Working through single and paired substitutions in a nanobody against archaeal prefoldin beta

The target is prefoldin subunit beta from Archaea.

Target sequence: MDNIPPKVQNQIAQFQQLTQQIQMVTTQKIQLEAQGKELDRTVQELEKAPEDSAVFKNVGTLLVQVKDRQSLVTELKEQKETVEVRVKTLERQDKHLRERHQTLQSQITQALQGGSAKASDEDSN

Starting nanobody, with residues counted straight along the chain as in the target: EVQLVESGGGLVQPGGSLRLSCAASGGTLYNSLTGWFRQAPGKEREFVAAISVPALFRAYADSVKGRFTISADNSKNTAYLQMNSLKPEDTAVYYCAKLNRRWHYDWGQGTLVTVSS

Predicted complex (target, then binder):
Amino acid sequence: MDNIPPKVQNQIAQFQQLTQQIQMVTTQKIQLEAQGKELDRTVQELEKAPEDSAVFKNVGTLLVQVKDRQSLVTELKEQKETVEVRVKTLERQDKHLRERHQTLQSQITQALQGGSAKASDEDSN
Amino acid sequence: EVQLVESGGGLVQPGGSLRLSCAASGGTLYNSLTGWFRQAPGKEREFVAAISVPALFRAYADSVKGRFTISADNSKNTAYLQMNSLKPEDTAVYYCAKLNRRWHYDWGQGTLVTVSS
């Protein structure tokens, strides 16, 4: 009478897990997008800087002069490409998780509603 | 373990509105599935609506979708059911329910809603 069928219990548990996974993926995506924007700005500043300008980077607590500016630009562009690939992976994962989340919400709703209705047959499609 | 007290039921004309409240004590409604069920005389108890926050879950029976809205106020540990465009078919005892950690419902005592001319 007062309990939820085991199948629906599993669906509710999965729904809660999917909600947490979506939150994690969203947070990771936002962090990577911010990193990508910072890489873009750094490359733009390096490409705009006069050839005779000194360029420094942080290495731990040290500020170290960069001797090969073009090699640094190439490295930063490669890092940005890596970030972009990871963002796209997270976007696909987010879409997949949200689709499953919506499907599961519909299934739980139908199950909660079906427990109160008199149905003469159950057609599985 | 948790105690649920419904309020807000009464007599209303067709087309009218009521807001039901479900106040919880001895436990929190947060992070759990909380819902409303109703039982008309001679009928089985039927699902009306459910909410879970922060899971962003809200569900409604087809018969009330678009007319009823479920909500929760965590600061007051209270769930609400706003019932608009009420019909005589909505006449029932409305029960608040919370799903506990053992996957059973904790039930309130119910509040009667009568929709009649």

Everything below, structures and binding effects alike, was computed rather than measured, so any of it could turn out to be wrong.

The first variant was Phe57His + Ala59Ser, both in CDR2. What the pair did, basically, was reduce predicted binding, so the starting design stayed the current lead. Before the change, the binder's Phe57 sat against Phe15, Gln105 and Ile108 of the target, and its Ala59 rested on the target's Thr109. The model didn't settle on a placement for the new side chains, so there are no new contacts to read. A likely factor is that histidine is more polar than phenylalanine and suits a partly greasy patch less well, but the two substitutions weren't separated here.

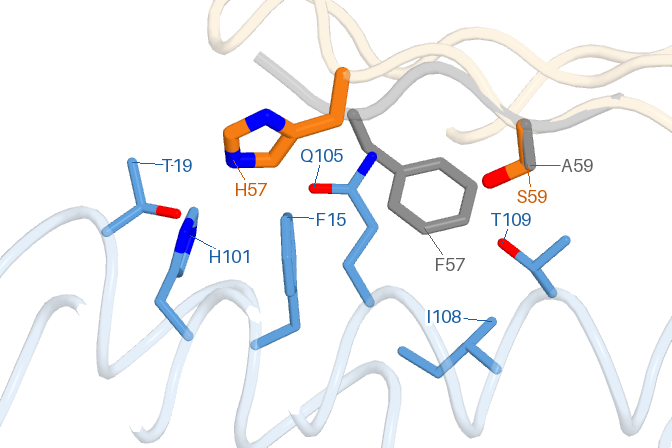
Phe57His and Ala59Ser laid onto the earlier design's pose, with old side chains in gray, new ones in orange and target residues, including Phe15, Gln105, Ile108 and Thr109, in blue. Each close-up shows one of several predicted models, with close polar atoms joined by dashes; the text counts only contacts that most of the models share.

Next came Tyr105Phe in CDR3, which removes one hydroxyl group. The predicted binding outcome, with the current lead as the point of comparison, was a gain, and this variant became the new lead. Tyr105 had packed against the target's Ile4 and shared a backbone-to-backbone hydrogen bond with its Asp2. Phe105 kept the Ile4 packing, but the bond was missing from the new model, as was the contact between the binder's Trp107 and Asp2. The contact list therefore doesn't explain the gain. One possibility is that a less polar ring is more at home beside isoleucine.

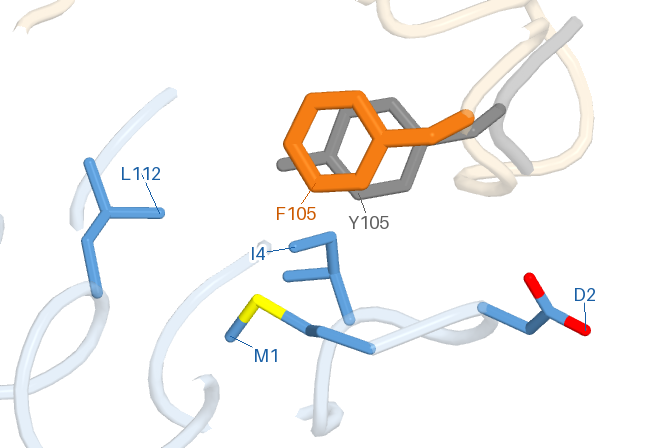
Tyr105Phe, shown with the target's Met1, Asp2, Ile4 and Leu112.

Phe57Leu + Leu99Ala then changed CDR2 and CDR3 together. Computed for this pair: essentially unaltered binding to the target, and the lead stayed put. Leu57 still reached Phe15, Gln105 and Ile108, as Phe57 had. At the other site, Leu99 had packed on the target's Ile4, while the much smaller Ala99 only grazed it. Elsewhere, the binder's Ala55 picked up Gln16, Ala61 let go of Gln113, and Trp107 lost a hydrogen bond to Asp2. Leucine is still greasy, which may be why it held the same neighbors, but a paired result can't show what either change did alone.

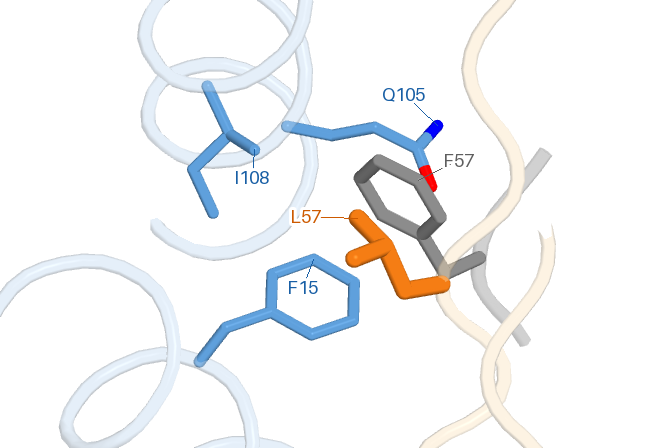
Phe57Leu, shown with the target's Phe15, Gln105 and Ile108.

Leu56Trp put a large aromatic side chain into CDR2. What it did, basically, was leave predicted binding as it was, so the lead was unchanged. Leu56 had rested against the target's Thr19. Trp56 made only light contact with Thr19 and Phe15. The extra size probably brought little because, in this model, it wasn't turned into firm packing.

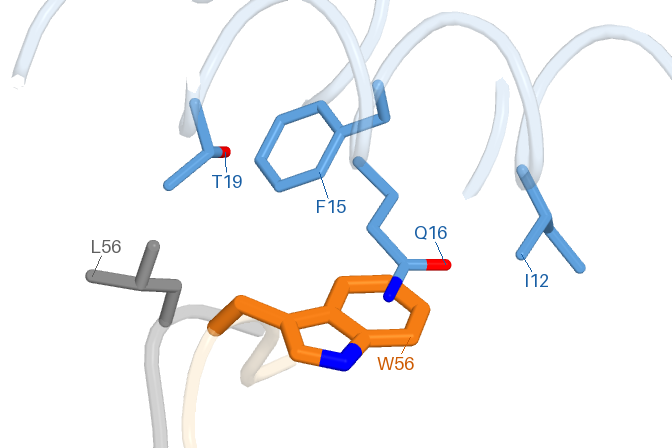
Leu56Trp, with the old binder laid onto the new pose, near the target's Ile12, Phe15, Gln16 and Thr19.

Asn31Arg moved the test to CDR1, swapping a neutral side chain for a longer, positively charged one. The predicted outcome against the current lead was a wash, and the lead carried on as before. Asn31 had only a glancing contact with the target's Gln16, and Arg31 had much the same. With so little contact on either side of the swap, the added charge probably had nothing much to work with.

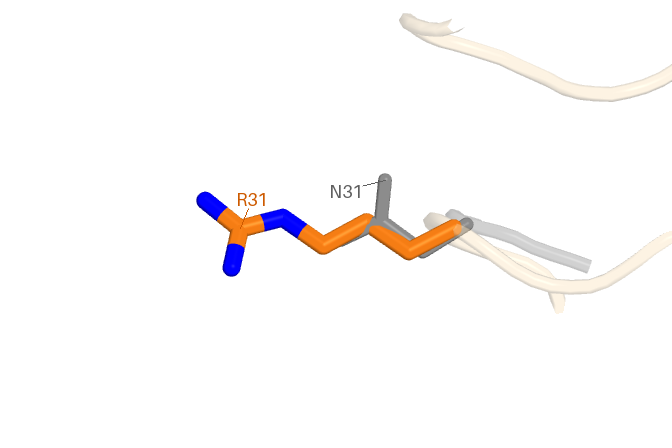
Asn31Arg, with no target residue close enough to be drawn.

Asn31Gln tried the same CDR1 position with a side chain that stays neutral and polar but is slightly longer. Computed for Asn31Gln: about the same binding to the target, with no change of lead. The faint touch on the target's Gln16 was no longer steady in the new model. Losing so slight a contact would be expected to cost little, which fits this result and the arginine one.

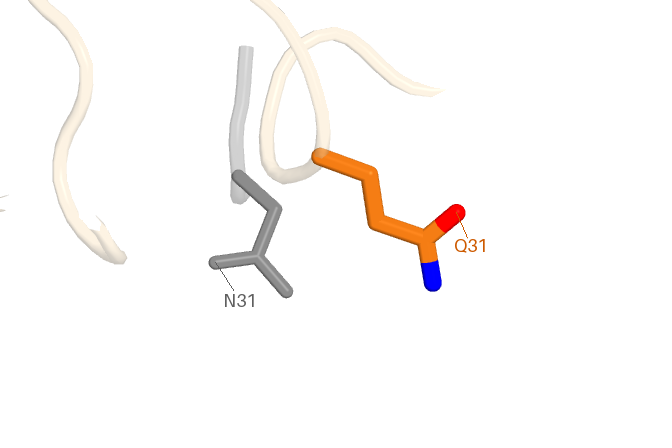
Asn31Gln, with no target residue close enough to be drawn.

Phe105Gln went back to the CDR3 position next to the target's Ile4 and replaced the aromatic ring with a polar amide. What it did, basically, was weaken predicted binding, and Phe105 was kept in the lead. Phe105 had packed on Ile4. For Gln105 the model gave no placement it could stand behind, so the new contacts are unknown. The plain inference is that glutamine is a poorer partner for a greasy isoleucine than phenylalanine is.

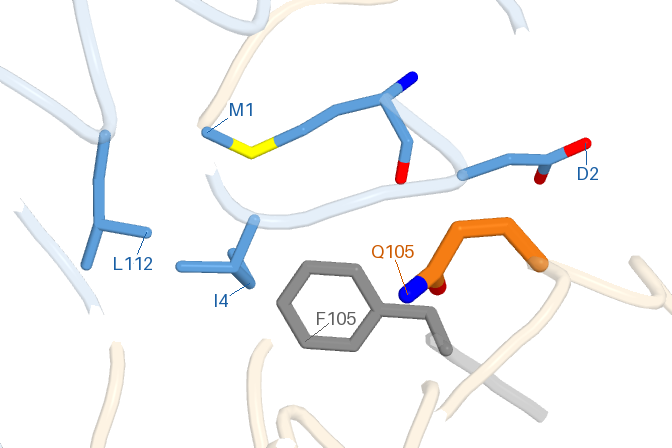
Phe105Gln laid onto the earlier design's pose, near the target's Met1, Asp2, Ile4 and Leu112.

Arg58Ser cut a long, charged CDR2 side chain down to a small polar one. The predicted outcome, set against the current lead, was a loss, so Arg58 stayed. The listed contact, however, didn't change: the binder's backbone at position 58 hydrogen-bonded to the target's Gln105 both before and after. Nothing in the contacts explains the drop.

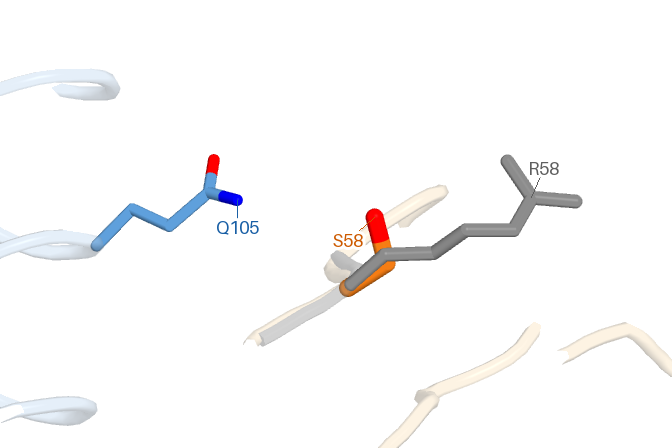
Arg58Ser, shown with the target's Gln105.

Leu56Ile + Phe57Tyr altered two neighboring CDR2 residues. Computed for this pair: far weaker binding to the target, and the lead was retained. Leu56 had packed on the target's Thr19, and Phe57 on Phe15, Gln105 and Ile108. The model couldn't place either replacement with confidence. Tyrosine adds a polar hydroxyl to a ring that had been resting on mostly greasy residues, which may have hurt, though the isoleucine could also have contributed.

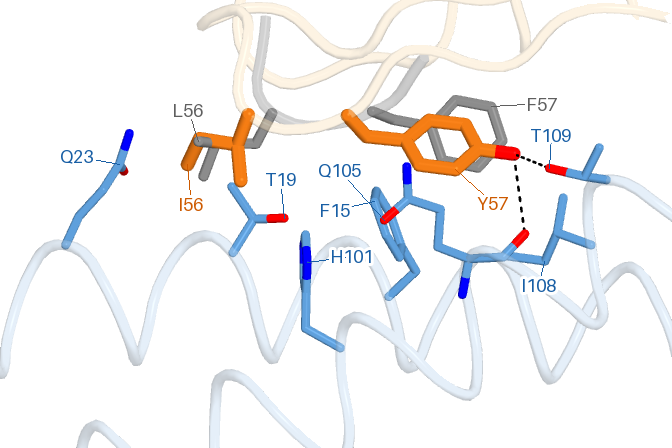
Leu56Ile and Phe57Tyr, shown with target residues including Phe15, Thr19, Gln105 and Ile108.

Pro54Ala + Leu56Trp combined the earlier tryptophan with a change two residues upstream in CDR2. What the pair did, basically, was boost predicted binding, and the variant became the current lead. Pro54 had just touched the target's Gln23, and Ala54 lightly touched Thr19 and Gln23. Trp56 now packed on Thr19, Ile22 and Gln23, where Leu56 had only Thr19. The binder's Ala55 also gained Gln16, and Phe57 gained Leu112. A large aromatic side chain can cover more surface, which probably helped here. Since Leu56Trp alone had been neutral, the gain is best credited to the combination; Pro54Ala was never tried by itself.

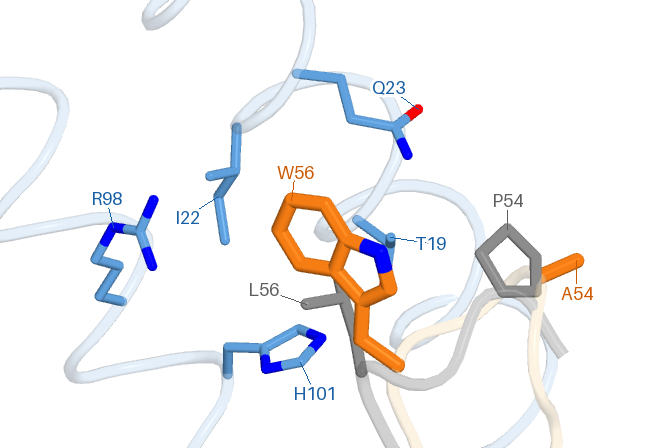
Pro54Ala and Leu56Trp, shown with the target's Thr19, Ile22, Gln23, Arg98 and His101.

Arg58Lys + Phe105Trp kept the positive charge in CDR2 and enlarged the aromatic ring in CDR3. The predicted outcome against the current lead was a wash, so neither substitution was carried forward. Lys58 kept the backbone hydrogen bond to the target's Gln105. Trp105 kept its backbone bond with Asp2 and its packing on Ile4, and added packing on Asp2. Against that, the binder's Ala55 lost Gln16 and His104 lost a hydrogen bond to Asn3. Both replacements resemble the originals in charge or aromaticity, which may be why so little changed overall.

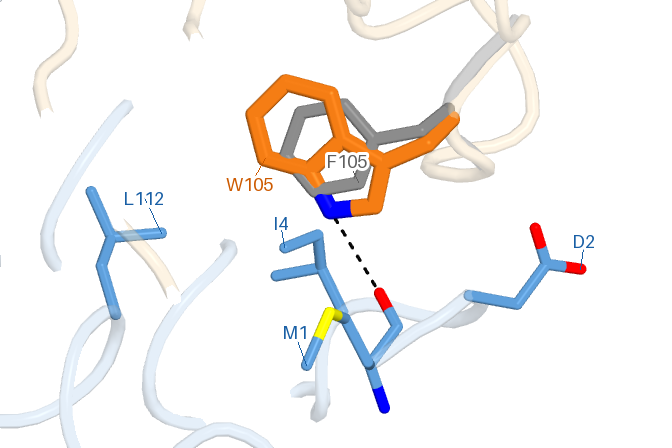
Phe105Trp, shown with the target's Met1, Asp2, Ile4 and Leu112.

Arg58Thr removed the charge at that CDR2 position. Computed for Arg58Thr: roughly unaltered binding to the target, and the lead kept its arginine. The backbone hydrogen bond to the target's Gln105 was again present before and after. That bond doesn't depend directly on the side chain, which may be why threonine was tolerated. It leaves the earlier loss with serine, seen on a previous lead, unexplained.

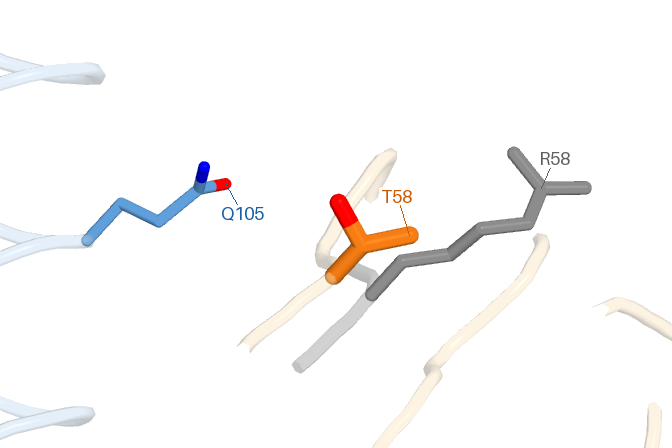
Arg58Thr, shown with the target's Gln105.

Trp56Gly + Phe105Tyr stripped the side chain from position 56 and put the hydroxyl back at 105. What the pair did, basically, was cut predicted binding sharply, so the lead stayed as it was. Trp56 had packed on the target's Thr19, Ile22 and Gln23, while Gly56 barely reached Phe15. Tyr105 kept both the packing on Ile4 and the backbone bond with Asp2. The binder's Ala55 lost packing on Phe15 and backbone hydrogen bonds to Thr19 and His101, and Leu33 gained Leu112. Glycine has no side chain to cover that surface, so position 56 looks the likelier source of the damage, though the pair doesn't prove it.

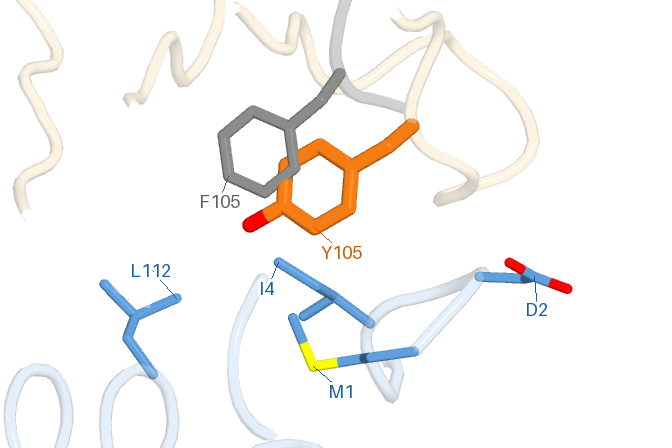
Phe105Tyr, shown with the target's Met1, Asp2, Ile4 and Leu112.

Trp56Phe + Phe57Tyr replaced two adjacent CDR2 aromatics with other aromatics. The predicted outcome, with the current lead as the comparison, was a large loss, and both original residues were kept. Trp56 had covered Thr19, Ile22 and Gln23 of the target, and Phe57 had covered Phe15, Gln105, Ile108 and Leu112. The model gave no reliable placement for either new side chain. Tyr57 has now appeared in two badly weakened pairs, which is suggestive, but position 56 changed both times.

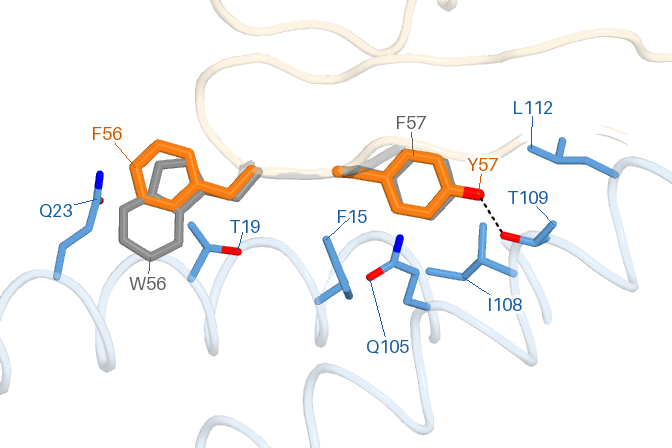
Trp56Phe and Phe57Tyr, shown with target residues including Phe15, Thr19, Gln23, Ile108 and Leu112.

Phe57Trp tested a bigger aromatic at position 57 with nothing else altered. Computed for Phe57Trp: much weaker binding to the target, so Phe57 remained. Trp57 still packed on Phe15, Gln105 and Ile108 but lost Leu112. Elsewhere the binder's Ala55 lost Gln16 and Trp103 lost Ile4. The extra bulk may have disturbed the fit around this site, since being greasy and aromatic evidently wasn't enough.

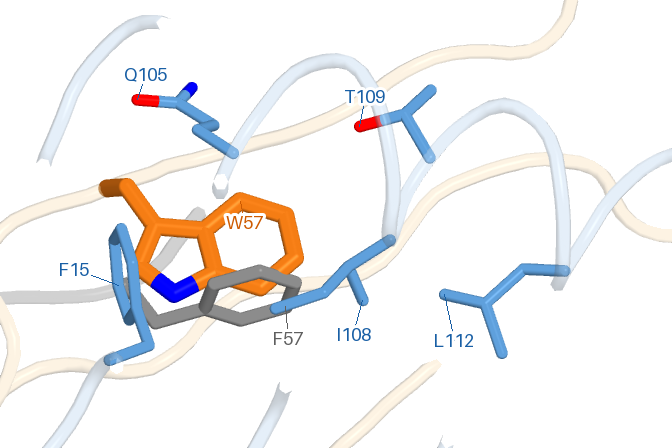
Phe57Trp, shown with the target's Phe15, Gln105, Ile108, Thr109 and Leu112.

Ser32Ala + Ser52Asn changed one residue in CDR1 and one in CDR2. What the pair did, basically, was improve predicted binding, and the variant took over as the current lead. Neither serine had a steady contact with the target. Ala32 still had none, while Asn52 lightly touched Gln16. Two polar side chains are reasonable neighbors, but so slight a contact hardly accounts for the gain, and the pair doesn't show which substitution mattered.

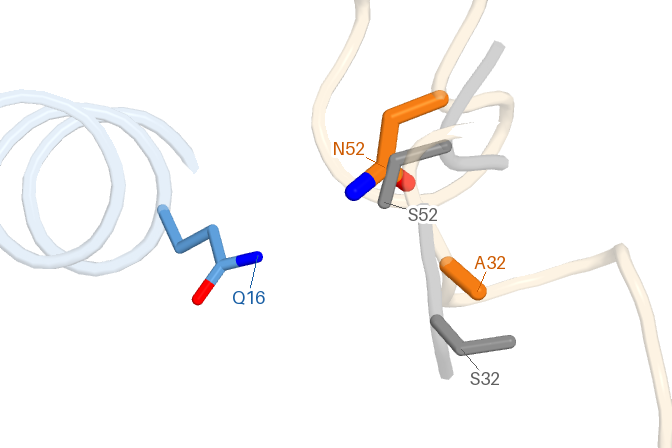
Ser32Ala and Ser52Asn, shown with the target's Gln16.

Trp56Leu + Phe105Leu swapped two aromatics, one in CDR2 and one in CDR3, for leucine. The predicted outcome against the current lead was a loss, so both aromatics stayed. Leu56 held on to the target's Thr19 but not Ile22 or Gln23. Leu105 had a backbone bond with Asp2 but no longer packed on Ile4. The binder's Phe57 also lost Leu112, and Trp103 lost Ile4. Leucine is greasy but smaller than either aromatic, so reduced coverage is a fair guess, with the blame impossible to divide.

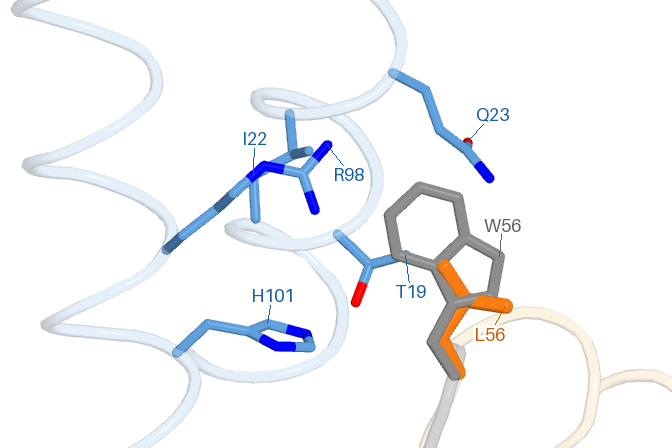
Trp56Leu, shown with the target's Thr19, Ile22, Gln23, Arg98 and His101.

Phe57His + Arg58Thr brought histidine back to position 57, this time beside threonine. Computed for this pair: far weaker binding to the target, with the lead unchanged. Phe57 had packed on Phe15, Gln105, Ile108 and Leu112, and the backbone at Arg58 had bonded to Gln105. Neither new residue could be placed confidently. Arg58Thr alone had been neutral on the preceding lead, so suspicion falls on the more polar histidine, though an interaction between the two can't be excluded.

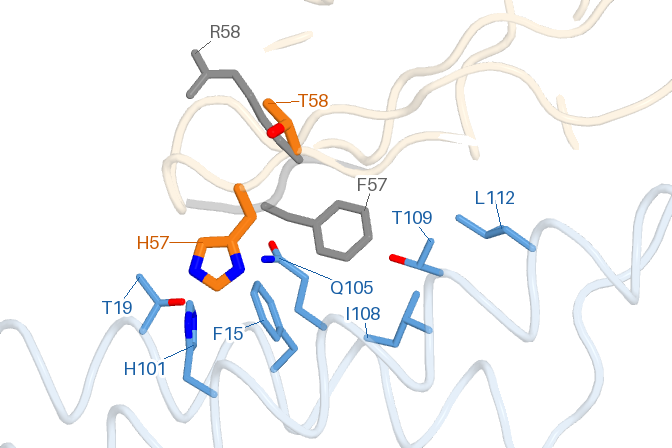
Phe57His and Arg58Thr laid onto the earlier design's pose, near target residues including Phe15, Gln105, Ile108 and Leu112.

The best design overall was therefore the Ser32Ala + Ser52Asn variant, which also carries Pro54Ala, Leu56Trp and Tyr105Phe. It was predicted to bind far better than the start, with moderate confidence in the modelled interface.

Final nanobody sequence: EVQLVESGGGLVQPGGSLRLSCAASGGTLYNALTGWFRQAPGKEREFVAAINVAAWFRAYADSVKGRFTISADNSKNTAYLQMNSLKPEDTAVYYCAKLNRRWHFDWGQGTLVTVSS

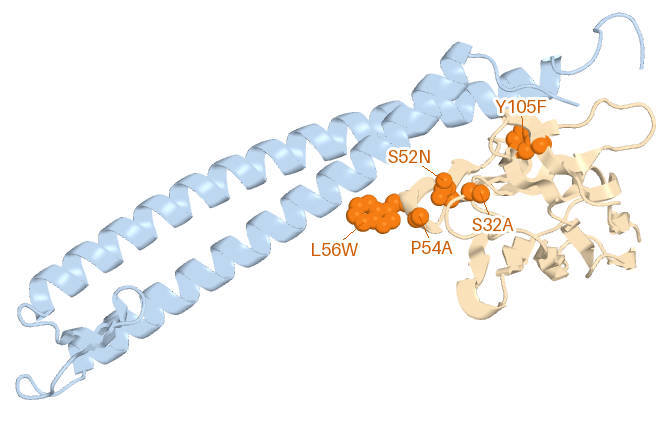
The whole final complex, with the target in pale blue, the binder in pale orange and the side chains that differ from the start as orange spheres.

So what does this target seem to want? The predictions favor a greasy, well-fitted CDR2 against its helices and an aromatic CDR3 residue beside Ile4. At binder position 57, keep phenylalanine: tryptophan alone was predicted to be much worse, and every pair containing histidine or tyrosine lost ground. Leucine held up in one pair, so it may be tolerated. At 56, tryptophan is favored together with Ala54, covering Thr19, Ile22 and Gln23; the pairs that replaced it all fell back. At 105, phenylalanine is the best supported choice and glutamine one to avoid, while tryptophan looked acceptable in a pair. Position 58 contributes a backbone bond to Gln105, and there lysine (in a pair) and threonine passed, but serine didn't, for no visible reason. Position 31 seems to matter little. Ala32 and Asn52 are worth keeping together until someone separates them. Trp103, His104 and Phe47 also make modelled contacts, but they were never varied, so their importance remains open.